Substitutions in a nanobody against a cyclic nucleotide-binding protein

The target is a cyclic nucleotide-binding domain-containing protein from Dermacoccaceae.

Target sequence: MSSAQLKQILAGIDLFTGLSPAAIAQIAESGSNFRSGPGSNVITEGSKDSGLRVVLQGSANVVVGGEDRGQIGVGDYVGELSMIDGAPRSATITAGPEGVETFALSPMAFMPLVRNDGDIAAALLKTLVARLRKVEAAQK

Starting nanobody, numbered sequentially along the chain: QLQLVESGGGLVQAGGSMRLSCAASRNPVKVFQGWHRQAPGKQRELVAKILFDEISYADSVKGRFTISRDNTKNTVYLQMNSLKVEDTAVYYCAALVPNSYDLYWGQGTQVTVSS

In silico complex, binder last:
């Protein structure tokens, strides 16, 4: 995966709406890429290995409490809120039949970027507020 | 784009039962799936929801209605028992897709409860 391709995928993530290209580049440099073979475990529900995981290639299956919750593919992600609060993994993720390549970003790598850049913090707050309003609207 | 299609509505006598279905064009993983209804001249109201895997109901339908889902069919159900004339409405399903939290609605299905 080229650096430019990674940045394009990251720029499409809803949580990163409003971030500058420089902020996206910092995020890309702060994480790591991982490759998981077909059917292998990527994330275990209840694990404290928290943070963002973005699918770069292939697919993965999502399971919560033993219940199948579907597949995620390129550009999909999990764990974006746990980058902020450090909460344990809420789902199990296993690699799909072709395997999966993922980008991982931990709370320890992400939160210093937020603390040191008020524009990153402001953009995240706006996105989180927008999500809250969408959840509220869905219930009316 | 996610498409939601309701089915199962129609005419039923008070005290009867009916099951509504909401088929999705793809698997809308898991933020919000819900049923709303709108009676003539009234505001649309939430009836039942699955929000972050937590099920809840409006007080007016507790004990009578049950929401469920079958992820293998990309379908959410509303089982409606002990129906009352007051349950007469157009019923809409809704879903928030993951990540963007965009809200999608079906076209609605009419439920008419006769006395």
């Amino acid at each position: 995966m080229s650096s430019a391709q990674l940045k394009q995928i990251l720029a499409g993530i809803d949580l990163f709406t409003g971030l500058s290209p420089a902020a996206i580049a910092q995020i890309a440099e702060s994480g790591s890429n991982f490759r998981s073979g077909p059917g292998s475990n990527v994330i275990t529900e209840g694990s404290k290995d928290s943070g963002l995981r973005v699918v770069l290639q292939g697919s993965a299956n999502v399971v919560v409490g033993g219940e199948d919750r579907g597949q995620i593919g390129v550009g999909d992600y999990v764990g974006e809120l746990s980058m902020i609060d450090g909460a344990p993994r809420s789902a199990t993720i296993t690699a799909g039949p072709e395997g999966v390549e993922t980008f991982a970003l931990s709370p320890m790598a992400f939160m210093p970027l937020v603390r040191n850049d008020g524009d990153i913090a402001a953009a995240l707050l706006k996105t989180l507020v927008a999500r809250l309003r969408k959840v509220e609207a869905a219930q009316k | 784009q996610l498409q939601l299609v309701e089915s199962g509505g129609g005419l039923v006598q008070a005290g009867g039962s009916m099951r509504l279905s909401c088929a999705a064009s793809r698997n809308p993983v898991k933020v919000f799936q819900g049923w709303h209804r709108q009676a003539p001249g009234k505001q649309r109201e939430l009836v039942a929801k699955i929000l972050f895997d937590e099920i809840s109901y409006a007080d007016s339908v507790k004990g009578r209605f049950t929401i469920s889902r079958d992820n293998t069919k990309n379908t959410v159900y509303l089982q409606m028992n002990s129906l009352k004339v007051e349950d007469t409405a157009v019923y809409y399903c809704a879903a928030l897709v993951p990540n963007s939290y965009d809200l999608y609605w079906g076209q609605g299905t009419q439920v008419t409860v006769s006395s």

All structures and outcomes described here are computed predictions rather than laboratory measurements.

1. The first mutant carries S100T in CDR3, where the serine backbone hydrogen-bonds to target K134. The substitution has essentially no effect on predicted binding, so the starting sequence remains the working design. Threonine keeps the bond, probably because it needs no particular side chain. Binder K30 loses contact with target R69, and binder D102 its salt bridge to target K134, without evident cost.

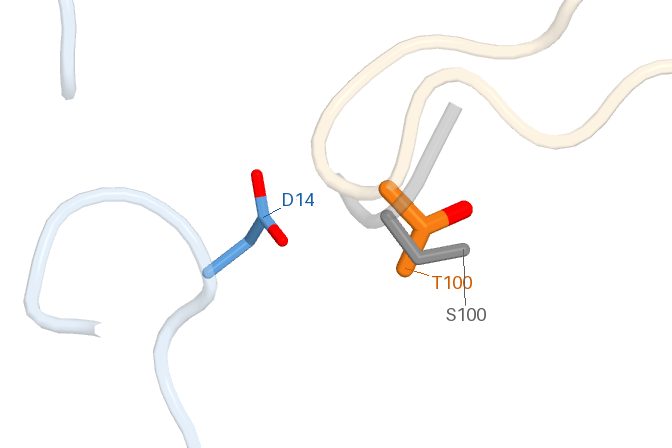
S100T with target D14, showing the old side chain in gray, the new one in orange and the target in blue. Dashes in these pictures mark polar contacts in a single prediction; only those that persist from model to model count as bonds in the text.

2. K30F, F52Y and L96I alter CDR1, CDR2 and CDR3, respectively. Binder K30 lies against target R69, F52 has no stable partner, and L96 rests on target helix residues K134, V135 and A138. Predicted binding goes up, and all three substitutions enter the working design. F30 has no lasting contact, Y52 grazes target V135, and I96 keeps target V135 and A138. Binder N27 now pairs backbone to backbone with target Q71, while binder V29 settles against target V62 and G70. Removing a positive charge beside an arginine may let CDR1 approach these strands, though no substitution can be credited alone.

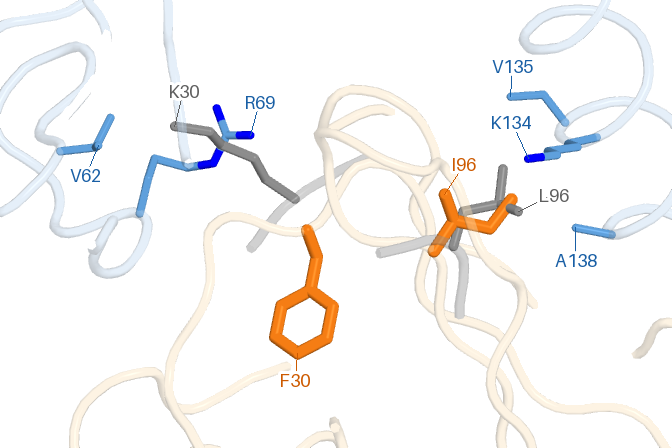
L96I and K30F with target V62, R69, K134, V135 and A138.

3. N27S shortens the CDR1 residue whose backbone bonds to target Q71. The computed verdict is reduced binding. Serine only brushes Q71, and binder V29, N99 and Y101 lose contact with target G70, Y77 and K134, respectively. Since the lost hydrogen bond involves only backbone atoms, asparagine probably helps indirectly, by shaping the loop.

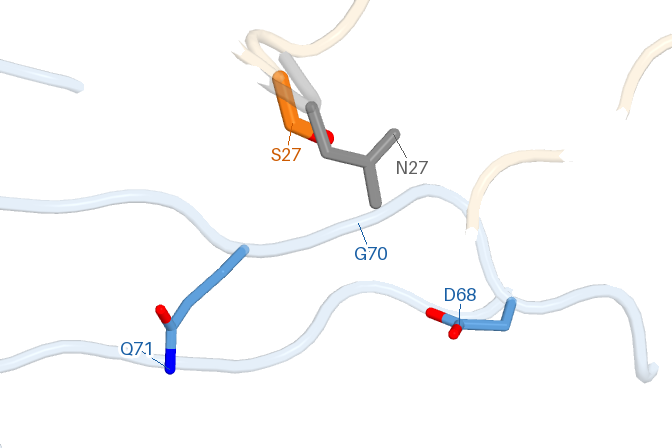
N27S with target D68, G70 and Q71.

4. F32L replaces a CDR1 aromatic ring that rests on target A138. Predicted affinity comes out far behind that of the working design. Leucine still reaches A138, but CDR1 loses its hold on target G70 and Q71, and binder D53 loses its salt bridge to target R69. The ring may brace the surrounding loops in a way that the smaller leucine cannot.

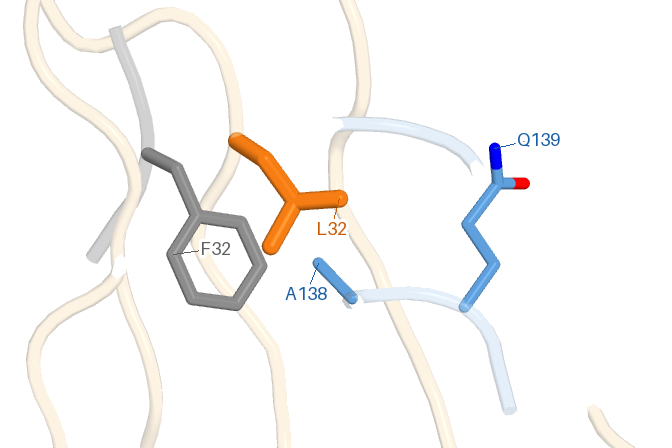
F32L with target A138 and Q139.

5. P28V in CDR1 accompanies S100T and D102T in CDR3. Binder P28 skims target R69, G70 and Q71, while the S100 backbone and D102 carboxylate engage target K134. Compared with the working design, this mutant shows about the same predicted affinity and is not retained. V28 and T100 behave like their predecessors, T102 gives up the salt bridge, and the backbone of binder N99 gains a bond to target Y77. The bridge appears dispensable, perhaps because water competes well for surface charges.

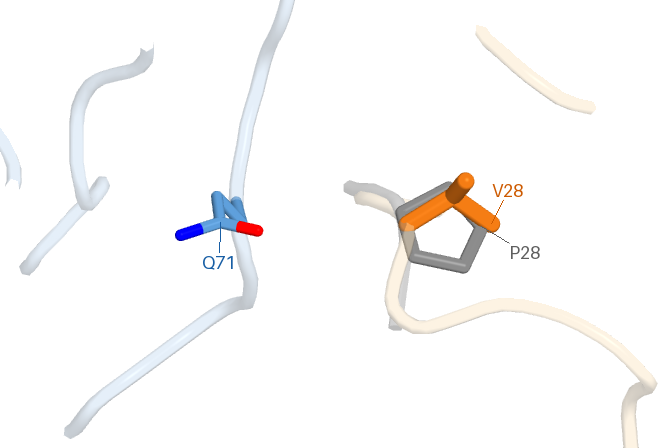
P28V with target Q71.

6. F32Q, L51Y and I96M change residues facing the target helix: F32 touches target A138, L51 in CDR2 touches target V135, and I96 touches both. If we introduce all three, we see much looser modelled binding. Q32 hydrogen-bonds to target Q139 and the A138 backbone, while Y51 and M96 contact only target V135. The new polar bonds may be poor compensation for nonpolar packing around A138, although the substitutions are not separated.

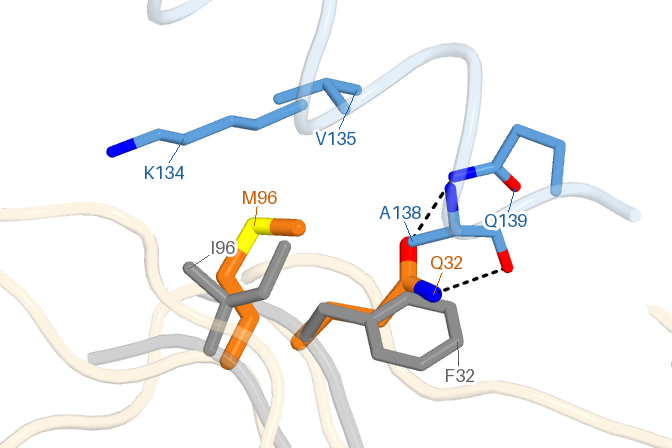
I96M and F32Q with target K134, V135, A138 and Q139.

7. N27S is combined with N99Q and S100D in CDR3. Binder N27 and S100 bond through their backbones to target Q71 and K134, and N99 bonds to target D76 while leaning on target Y77. The combination weakens predicted binding. S27 disengages, Q99 merely grazes the surface, and D100 only brushes target D14, a like charge. N27S is unfavorable alone, so the share of the CDR3 changes is uncertain.

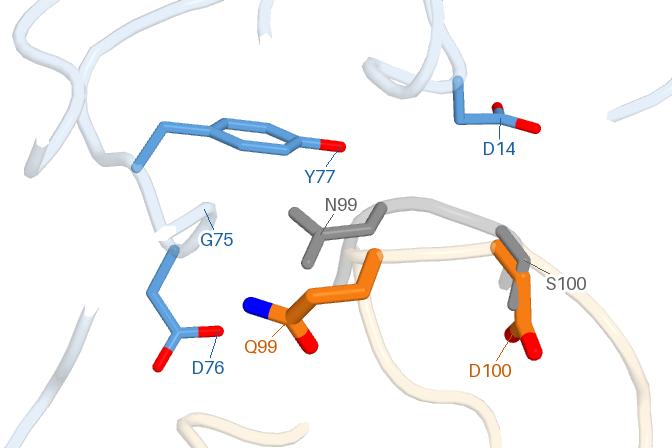
N99Q and S100D with target D14, D76 and Y77.

8. The next mutant carries P28G, N99H and Y101E. Binder P28 lightly touches the strand around target G70, N99 engages target D76 and Y77, and Y101 in CDR3 spans target R131, K134 and V135. Predicted binding is sharply down against the working design. No reliable bound arrangement emerges, so contacts cannot explain the result. Plausibly, glycine loosens CDR1 and glutamate cannot replace a broad aromatic surface.

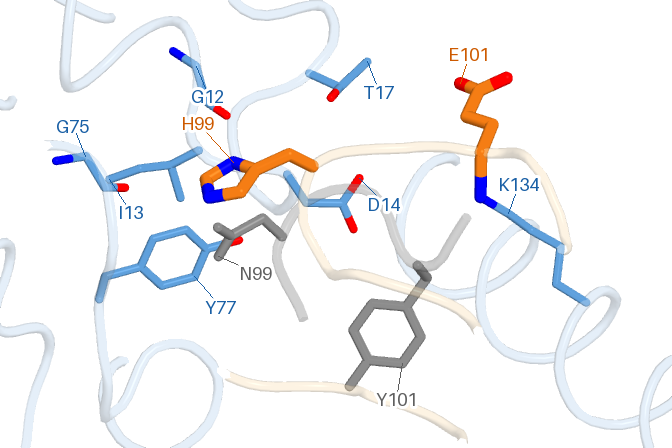
N99H and Y101E with target residues including D14, Y77 and K134.

9. N27L, L51Y and Y101W alter the binder's partners for target Q71, for V135, and for the R131, K134 and V135 patch, respectively. The computed verdict is greatly reduced binding. L27 loses the backbone pairing, Y51 stays on target V135, and W101 shifts onto target D14 and R131, its backbone bonding to K134. Binder I96 leaves target A138. Larger rings may unsettle the fit against the helix, but the change at position 27 could also contribute.

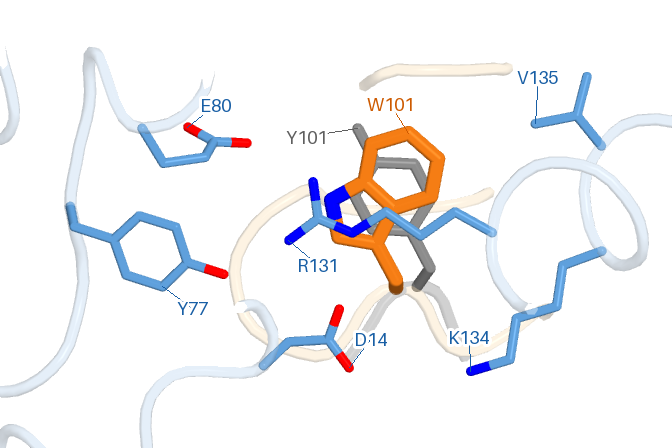
Y101W with target residues including D14, R131, K134 and V135.

10. F32I, N99Y and L103R come together. Binder F32 and the CDR3 residue L103 both cover target A138, while N99 meets target D76 and Y77. Predicted affinity falls far behind that of the working design. The modelled complex is too uncertain for contacts to be read. A likely liability is disturbing the nonpolar cover of A138, both by removing a ring and by adding a charge.

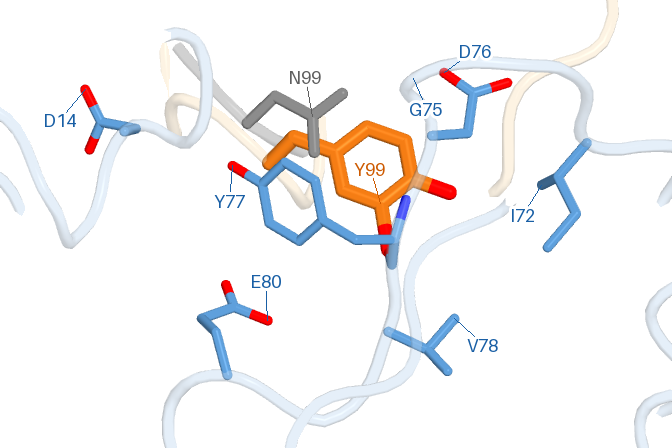
N99Y with target residues including D14, D76 and Y77.

11. N27S and V29Y in CDR1 join the reversion I96L. Binder N27 pairs with target Q71, V29 fits against target V62 and G70, and I96 against target V135 and A138. Relative to the working design, the mutant shows a loss of predicted affinity. S27 only skims the strand, Y29 moves to target R69, and L96 keeps just target V135. A displaced CDR1 is a reasonable explanation, and N27S might suffice to cause it.

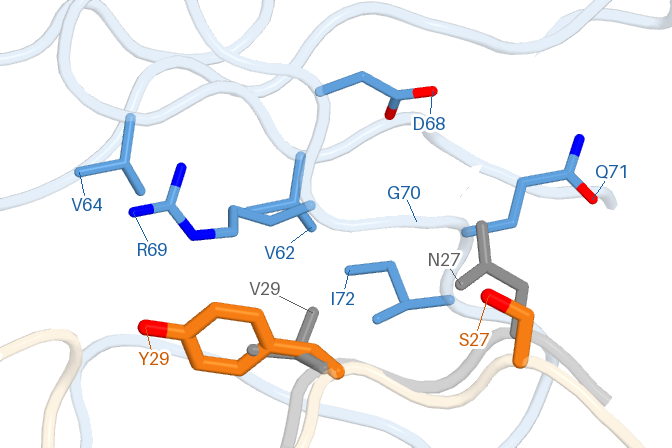
V29Y and N27S with target residues including V62, R69, G70 and Q71.

12. N27G removes the side chain from the residue paired with target Q71. Introducing it gives looser modelled binding. G27 has no stable contact, and binder V29 leaves target V62 and G70, while binder P28 settles on target R69 and G70. As with serine, the loop seems to sit differently without asparagine.

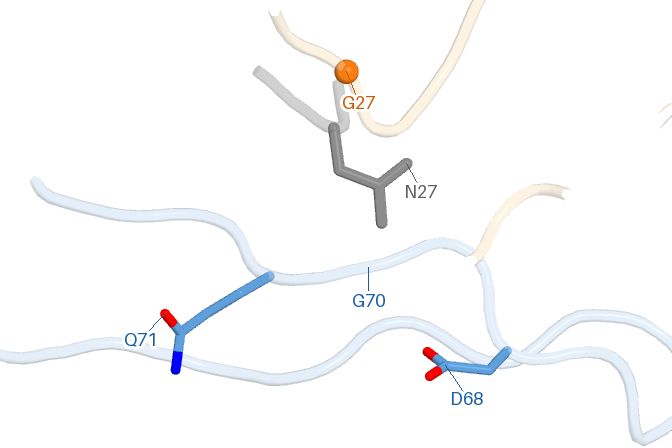
N27G with target D68, G70 and Q71.

13. V31Y, K49T and S100T span the three CDRs. Binder V31 grazes target V135, K49 lies against and hydrogen-bonds to target Q139, and S100 bonds to target K134. Together they greatly weaken predicted binding, leaving no trustworthy arrangement to inspect. Because S100T alone is neutral in the starting sequence, suspicion falls on added bulk at 31, the missing lysine at 49, or both.

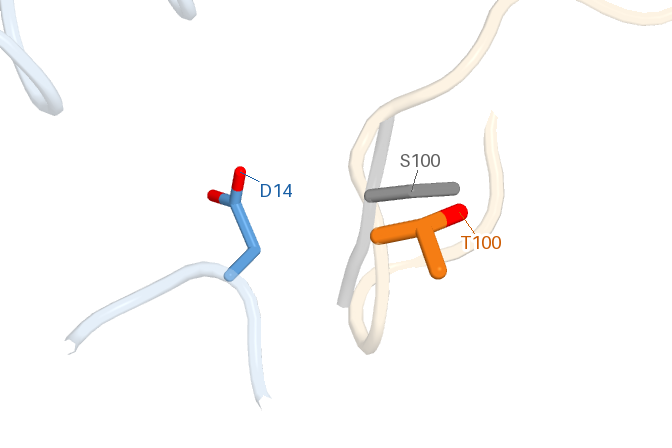
S100T with target D14.

14. P98S replaces a CDR3 proline that has no lasting contact with the target. Predicted binding goes up, and the substitution joins the working design. Serine has no stable partner either, but neighboring N99 now bonds to the backbone of target Y77. The binder's framework R69 meets the target's own R69, and the salt bridge from binder D102 disappears. The benefit is probably indirect, with release of proline's backbone constraint letting the loop settle.

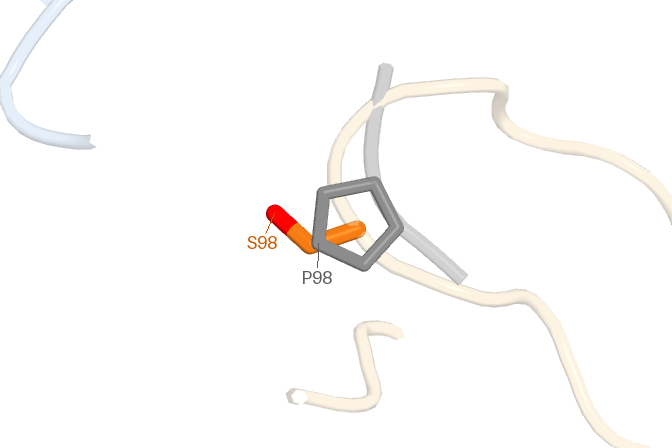
P98S, with no target residue near enough to draw.

15. V29Y enlarges the CDR1 valine that sits against target V62 and G70. The computed verdict is reduced binding. Tyrosine keeps V62 but contacts target R69 instead of G70. A compact side chain probably fits more closely over the backbone that glycine leaves exposed.

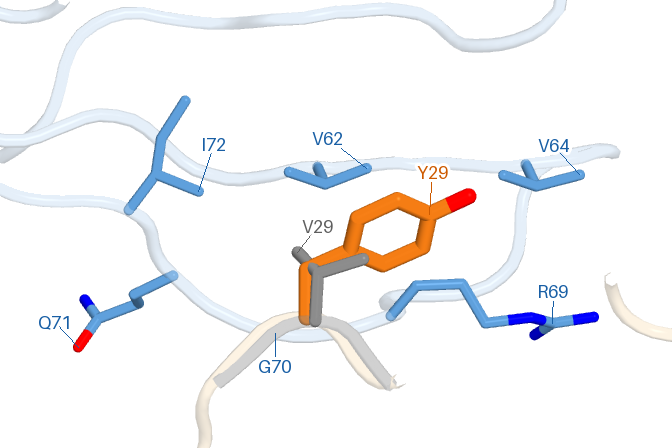
V29Y with target residues including V62, R69 and G70.

The best design overall carries K30F, F52Y, L96I and P98S, and is predicted to bind far better than the starting nanobody.

Final sequence: QLQLVESGGGLVQAGGSMRLSCAASRNPVFVFQGWHRQAPGKQRELVAKILYDEISYADSVKGRFTISRDNTKNTVYLQMNSLKVEDTAVYYCAAIVSNSYDLYWGQGTQVTVSS

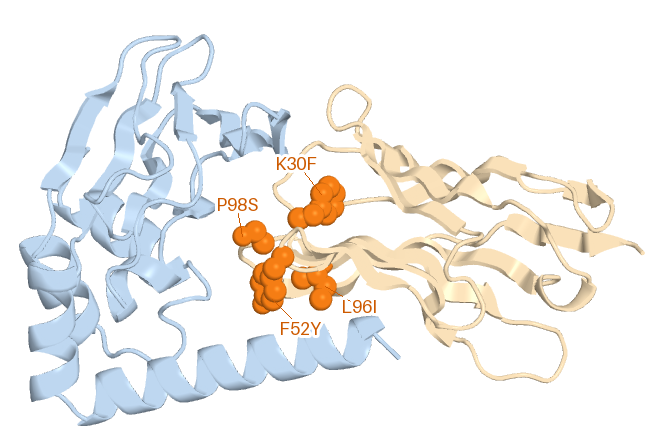
The final complex, with the target in pale blue, the binder in pale orange and the substituted side chains as orange spheres.

The predictions favor nonpolar cover for target V135 and A138, supplied by the binder's aromatic F32 and Y101 and aliphatic L51, I96 and L103. Nearby, binder L46 and the long, hydrogen-bonding K49 meet target Q139, and binder H36 bonds to the backbone of target A138 and K140.

Along the target strands, they favor asparagine at binder position 27 for backbone pairing with target Q71, and compact valine at 29. Binder D53, N71 and N99 add polar contacts to target R69, D68 and Y77, though none is varied alone. In CDR3, serine is preferred to proline at 98, threonine is tolerated at 100, and the salt bridge from 102 appears optional.

The predictions argue against shrinking binder N27, putting tyrosine at 29 or removing the ring at 32. With less certainty, since the evidence comes from combinations, they also disfavor charges at 101 and 103, tyrosine at 31 or 51, and shortening K49.